Antibody Fv design against an ester cyclase from Bacteroidota

Target sequence, possibly a single domain of the protein: MIQFITGFHRAFSNISVQIHEVIGEANKVSLRKTITATHTGAFMGKAPTGKKVEMNVIEIDVLKDGRITDHWSRNDFMQVVQTL

Starting heavy chain (HC) and light chain (LC), each numbered sequentially: VH: EVQLVQSGAEVKKPGESLKISCQAFGYTFSDYAIEWIRQMPGQGLEWIGLISSKYSIINYNENFKGQATLSADKSSSTAYLQWSSLKASDTAMYFCARAYMEYYLRTTIDYWGQGTMVTVSS VL: DVVMTQTPLSLPVTPGEPASISCTSGQSLSESNGLYSLHWYLQKPGQSPKLLIYKISNRFSGVPDRFSGSGSGTDFTLKISRVEAEDVGVYFCSQASIVLVTFGQGTKLEIK

This is the structural model for those sequences.
Amino acid sequence: MIQFITGFHRAFSNISVQIHEVIGEANKVSLRKTITATHTGAFMGKAPTGKKVEMNVIEIDVLKDGRITDHWSRNDFMQVVQTL
Amino acid sequence: EVQLVQSGAEVKKPGESLKISCQAFGYTFSDYAIEWIRQMPGQGLEWIGLISSKYSIINYNENFKGQATLSADKSSSTAYLQWSSLKASDTAMYFCARAYMEYYLRTTIDYWGQGTMVTVSS
Amino acid sequence: DVVMTQTPLSLPVTPGEPASISCTSGQSLSESNGLYSLHWYLQKPGQSPKLLIYKISNRFSGVPDRFSGSGSGTDFTLKISRVEAEDVGVYFCSQASIVLVTFGQGTKLEIK
Repeated sequence: MIQFITGFHRAFSNISVQIHEVIGEANKVSLRKTITATHTGAFMGKAPTGKKVEMNVIEIDVLKDGRITDHWSRNDFMQVVQTL
Repeated sequence: EVQLVQSGAEVKKPGESLKISCQAFGYTFSDYAIEWIRQMPGQGLEWIGLISSKYSIINYNENFKGQATLSADKSSSTAYLQWSSLKASDTAMYFCARAYMEYYLRTTIDYWGQGTMVTVSS
Repeated sequence: DVVMTQTPLSLPVTPGEPASISCTSGQSLSESNGLYSLHWYLQKPGQSPKLLIYKISNRFSGVPDRFSGSGSGTDFTLKISRVEAEDVGVYFCSQASIVLVTFGQGTKLEIK
């Protein structure tokens, strides 16, 4: 986990998040978002490609007393890696 | 004291682009979001979008996706609004504003820039 | 989009008398899910809008005690206990979240 996160930030720059939808009911919220970045460093044995990449994320967060207490997500990052 | 200083008034022709600056003073720029709002002459307020350096978030009003582009330069504490392919109907006062964000979901606009008048005449 | 409807749109008031502005949202602004906040702004003639009341009932710094906000769900109210000449301008309610900010049409307060 920590090593993957560190490797991601070393390999990708210009990270930006766009939140497309927020849907809420009771103490649960669902987010649909896109994370964009540029492949500027070595990653999983690949030299930097300079490619712009786009990762789509859907998540459900449970809120209690103004904090996220539970989080579930799915993303397409492995598909993105295959394009590098 | 918190202050947002915008670039000066602009007169444009249809089809031209626009870039407005908004320089922040009196607070740590990256701790707050910058929101952009416009007001057509004699009309109400219309939200354009938000940029947050703290959360790396850029969100747009769906009506302005593809037209408006938000950016920020943390080193100069300056946010920018770019607008492509202006129409006469884009004539408005454009405001930047500082926003406090609660856990990246709720926002409160607390301080507004002085506004930038943009006139688009055919 | 979340539509914010203000009434009245025009509010002539005698100085010293109370004033009340209503704001109705098209969707409930439930506090429990944390998605939306309700705010009030005043735009004095020739000026940028300024924050008056945030999160329904909290007065912003420097705002006189004669201003108060209340409400829940879909119905919200701004009250001015005693209108002064300096209170003239257009009042806007707003709902605000990370994905959408909308404003009411505005209520123009004038001295009659």

All structures here are modeled, and every effect on binding is a prediction drawn from them, not a measurement.

Step 1. Carrying HC N59S+Y104F, the binder is predicted to attach much less firmly than the template, for now the starting design. In the template, HC N59 in CDR-H2 hydrogen-bonds to the backbone of target I19. HC Y104 in CDR-H3 lies against target L31 and I68 and hydrogen-bonds to D61. Serine is shorter and phenylalanine lacks the hydroxyl, but the variant cannot be placed reliably, and neither mutation can be singled out.

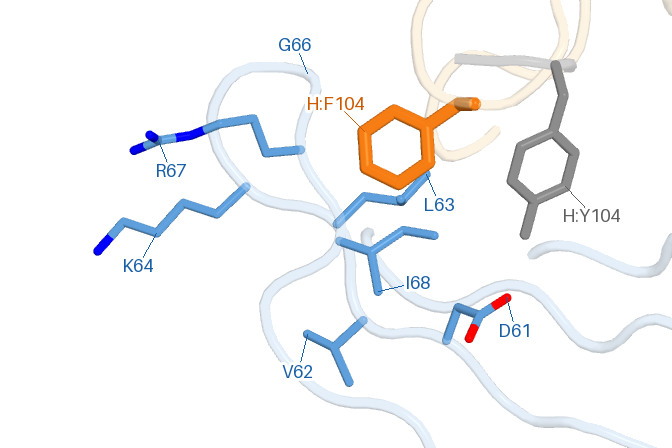
HC Y104F overlaid on the template pose near target D61, L63 and I68, with the old side chain gray, the new one orange and target residues blue. Each close-up shows one of several predicted models, with close polar atoms joined by dashes; the text counts only contacts that most of the models share.

Step 2. Our calculations indicate that HC Y104A+L105K strongly disfavors complex formation. Alanine removes the HC 104 ring, while lysine puts a charge where leucine grazed target L31 and L63. Either could plausibly hurt on this nonpolar patch, though no dependable pose emerges to show it.

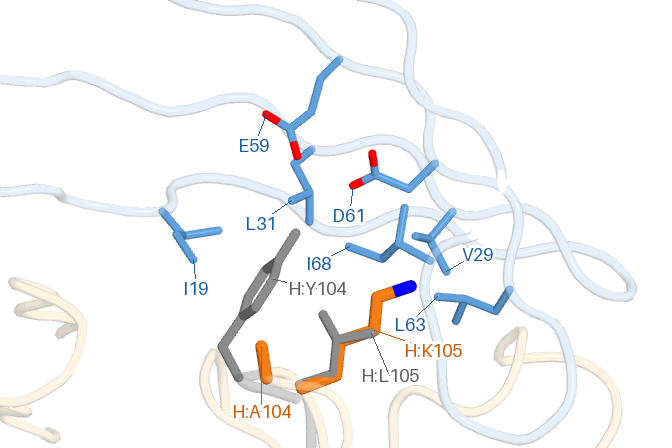
HC Y104A+L105K overlaid on the template pose near target L31, D61 and L63.

Step 3. HC S30T+L105I: predicted binding up sharply versus the template. HC 30 in CDR-H1 has no lasting target contact before or after, and I105 only grazes target L63. Elsewhere, HC Y104 gains packing against target V29 and D61, and LC N33 hydrogen-bonds to the backbone of target A26. The benefit may be indirect, through loop positioning. Both mutations enter the template.

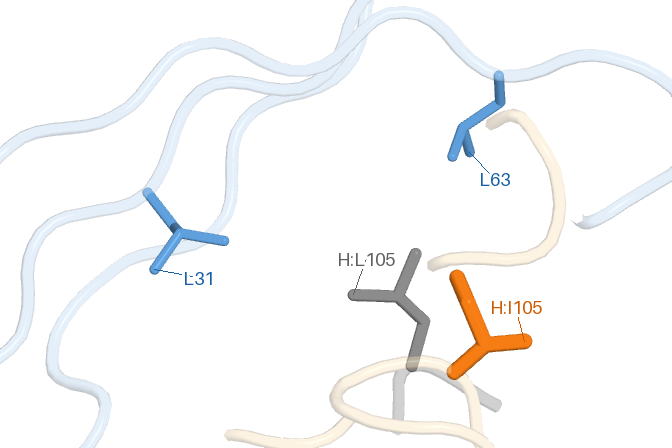
HC L105I with target L31 and L63.

Step 4. Carrying HC Y104R+LC L35F, the binder is expected to hold the target far less firmly. Arginine gives up tyrosine's contacts with target V29, L31 and D61, merely brushing I19 and I68, with no salt bridge to D61. In CDR-L1, the bulkier LC F35 keeps target V22 but trades V29 for I23 and G24. The LC N33 hydrogen bond also goes, and new CDR-H3 contacts apparently fail to compensate.

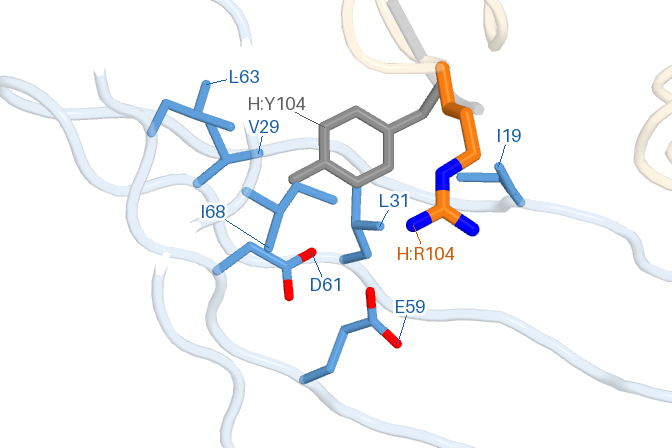
HC Y104R with target V29, L31, D61 and I68.

Step 5. Our calculations indicate that LC I98M disfavors complex formation. This CDR-L3 isoleucine spans target I19 and V22, whereas methionine touches only I19. A compact, branched side chain seems to fit between them better than a long, flexible one. The template stands.

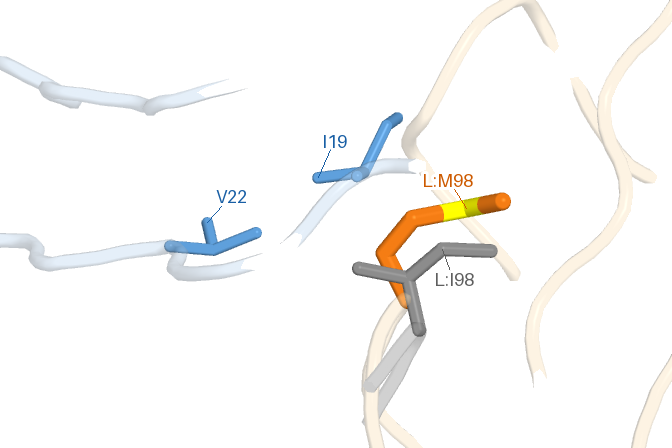
LC I98M with target I19 and V22.

Step 6. HC N59Y+LC V99Q: predicted binding down sharply. Tyrosine replaces the small amide that bonds to the target I19 backbone, and glutamine replaces a valine resting against target I19, H20 and E21. Crowding along this strand is possible, but the pose is too uncertain to tell.

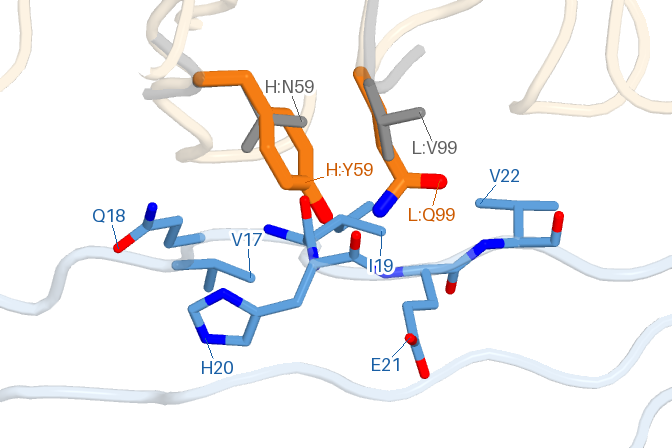
HC N59Y+LC V99Q overlaid on the template pose beside target V17 to V22.

Step 7. With HC Y104H+I105V, the modeled binder attaches much more weakly. Histidine meets only target I68, abandoning V29, L31 and D61, while HC V105 touches target V22 instead of L63. LC I98 and V99 lose target V22 and E21, respectively. A smaller, more polar ring may cover the patch poorly, although the valine could share responsibility.

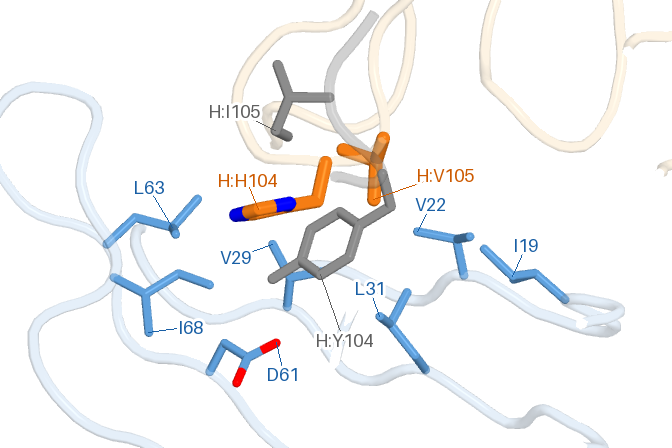
HC Y104H+I105V with target V22, L31, D61 and I68.

Step 8. Our calculations indicate that HC Y103F+LC L35D strongly disfavors the complex. In CDR-H3, F103 still rests on target I68 but, lacking a hydroxyl, loses the hydrogen bonds to K33 and E59. LC D35 leaves target V22 and V29, poor partners for a carboxylate, and finds no stable replacement. Both losses probably matter, in unknown proportion.

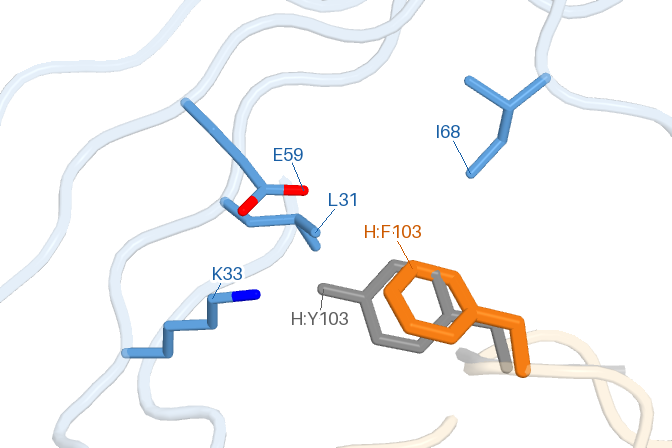
HC Y103F with target K33, E59 and I68.

Step 9. HC E102Y: predicted binding up. The CDR-H3 glutamate has no lasting target contact. Tyrosine lies against target R67 and I68 and hydrogen-bonds to the I68 backbone, while HC I105 settles against target L63. A broad ring with a polar tip appears to suit this strand, offering packing and a hydrogen bond together. The mutation joins the template.

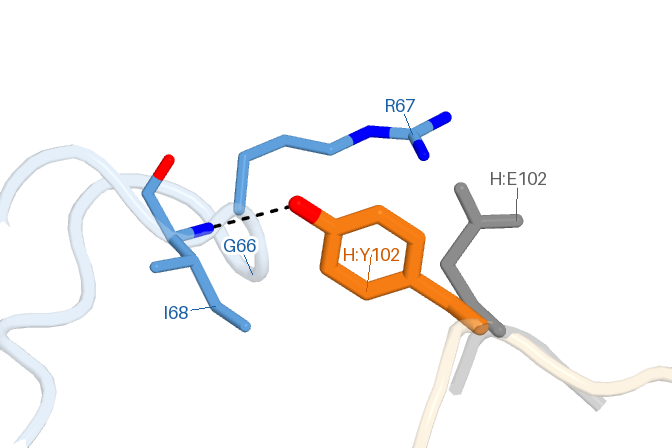
HC E102Y with target G66, R67 and I68.

Step 10. Carrying HC S56A, the binder is predicted to attach about as firmly as the template. This CDR-H2 residue bonds to target V17 backbone to backbone, which alanine does too, so the serine hydroxyl looks dispensable. LC N33 gains contact with target L63 without evident benefit. The mutation is not kept.

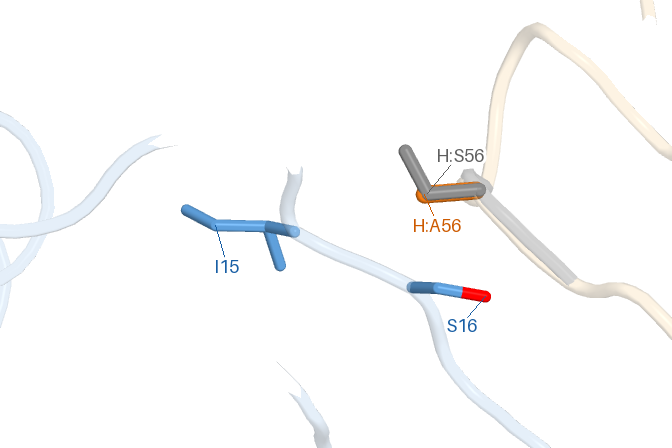
HC S56A with target I15 and S16.

Step 11. Our calculations indicate that HC Y104F+LC Y36T is roughly neutral toward complex formation. Phenylalanine loses the hydrogen bond to target D61 but still covers V29, L31, D61 and I68, and adds L63. LC 36 in CDR-L1 gives up only a faint touch on target V22. The HC 104 ring therefore seems more important than its hydroxyl, casting suspicion on N59S in step 1, though the template has since changed. Neither mutation is kept.

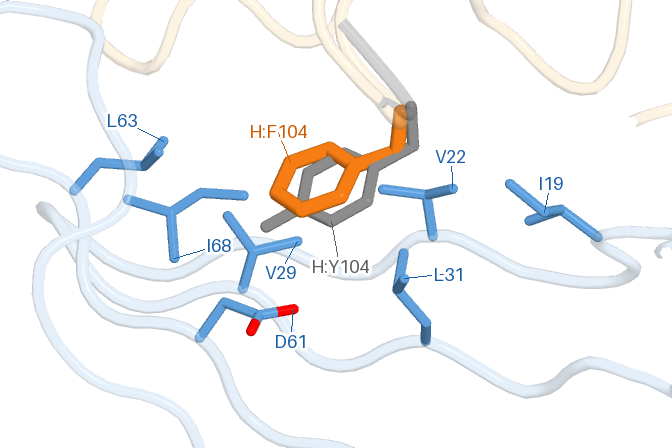
HC Y104F with target V29, L31, D61, L63 and I68.

Step 12. HC S56F+T107S: predicted binding up. F56 retains the backbone bond to target V17 without new packing, and HC 107 in CDR-H3 has no steady contact either way. The gains lie in CDR-L1, where LC S32 bonds to the target A26 backbone and LC N33 meets target N27 and V29. The contacts do not explain how either mutation causes this. Both carry forward.

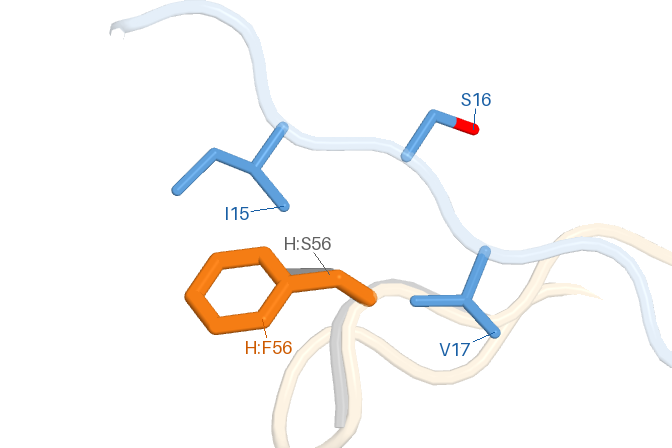
HC S56F with target I15, S16 and V17.

Step 13. Carrying HC Y55T+Y104V, the binder is expected to attach far less firmly. HC Y55 in CDR-H2 only skims target V17, whereas HC Y104 now covers target V22, V29, L31, D61 and I68. The variant's placement is unreliable, but valine is likely too small for that surface, despite being hydrophobic.

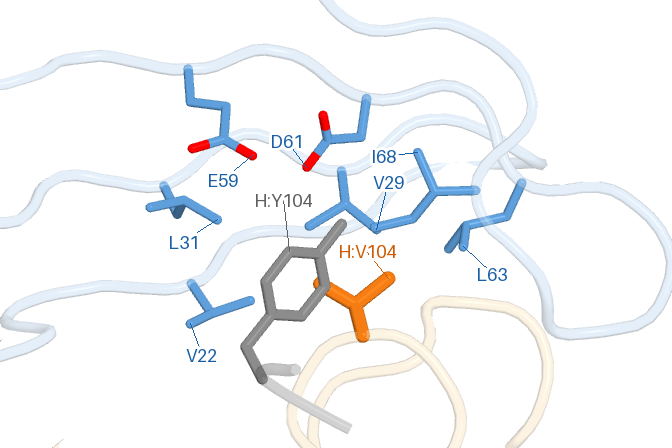
HC Y104V overlaid on the template pose near target V29, L31, D61 and I68.

Step 14. Our calculations indicate that LC L35I+I98E strongly disfavors complex formation. LC I35 keeps target V22 but exchanges V29 for G24. LC E98 loses target I19 and sets a charge against V22. LC N33 also leaves target N27 and V29, and HC Y104 leaves I68. Altered shape and a poorly accommodated charge may both contribute.

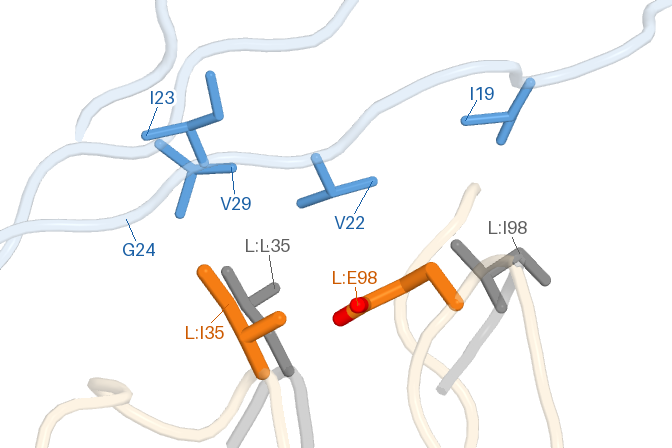
LC L35I+I98E with target I19, V22, G24 and V29.

Step 15. HC I58P+I105L: predicted binding down sharply. HC I58 in CDR-H2 bonds backbone to backbone with target V17, and proline, rigid and lacking an amide hydrogen, could disrupt that pairing. HC I105 lightly touches target L63 and G66, and leucine reverses part of step 3. With no trustworthy pose, the effects remain unresolved.

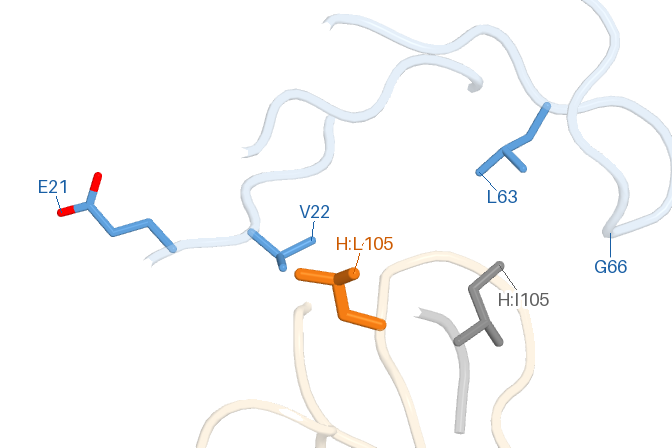
HC I105L overlaid on the template pose near target L63 and G66.

Step 16. With HC Y102D+Y103W, the binder is predicted to attach much more weakly. Aspartate removes the ring lying against target R67 and I68, and the larger tryptophan lacks the hydroxyl that reaches target K33 and E59. These are plausible costs, but the model cannot place this variant with confidence.

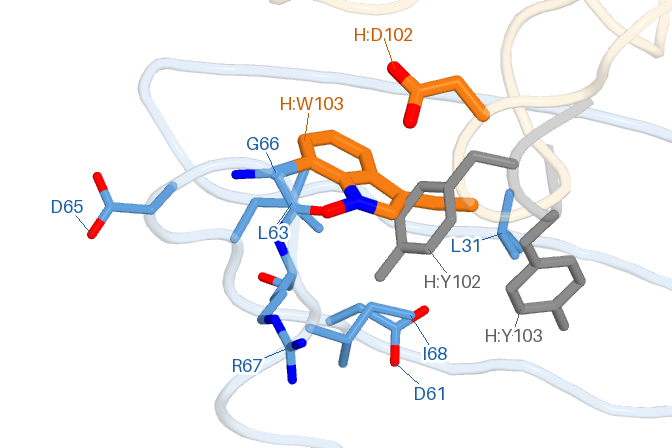
HC Y102D+Y103W overlaid on the template pose near target D61, R67 and I68.

The best design overall comes from step 12 and carries HC S30T+S56F+E102Y+L105I+T107S. It is predicted to bind far better than the start, with a confidently modeled interface.

Final sequences: VH: EVQLVQSGAEVKKPGESLKISCQAFGYTFTDYAIEWIRQMPGQGLEWIGLISSKYFIINYNENFKGQATLSADKSSSTAYLQWSSLKASDTAMYFCARAYMYYYIRSTIDYWGQGTMVTVSS VL: DVVMTQTPLSLPVTPGEPASISCTSGQSLSESNGLYSLHWYLQKPGQSPKLLIYKISNRFSGVPDRFSGSGSGTDFTLKISRVEAEDVGVYFCSQASIVLVTFGQGTKLEIK

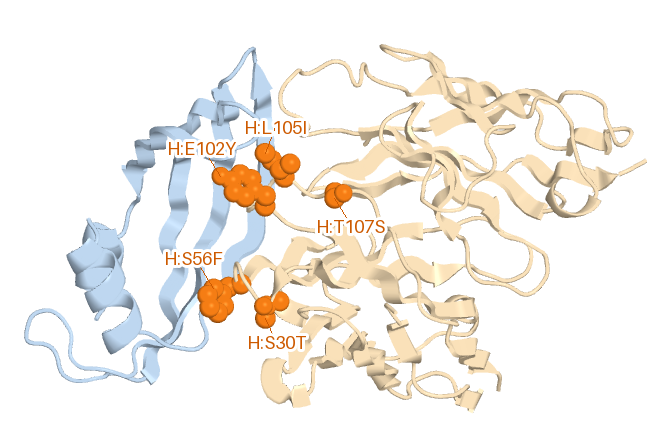
The final complex, with the target pale blue, the binder pale orange and side chains that differ from the start as orange spheres.

Against this target, the predictions favor three aromatic residues in CDR-H3. Tyrosine suits HC 102 beside target R67 and I68, and HC 103, where its hydroxyl reaches target K33 and E59. HC 104 appears to need tyrosine or phenylalanine over target V29, L31 and I68. Isoleucine is favored at HC 105, though it arrived paired with HC S30T.

Along target V17 to I19, the models favor backbone pairing through HC 56 and 58, nonpolar packing by HC I57, and a hydrogen bond from HC N59. HC 56 accepts small or large side chains. Around target I19, V22 and V29, they favor the aliphatic LC L35 and I98, with LC V99 against target E21 and the polar LC S32 and N33 bonding to the target A26 backbone.

The predictions argue against methionine at LC 98 and, on evidence from paired mutations only, against small or polar replacements at HC 104, acidic residues at LC 35 or 98, proline at HC 58, and replacing HC N59 or Y103.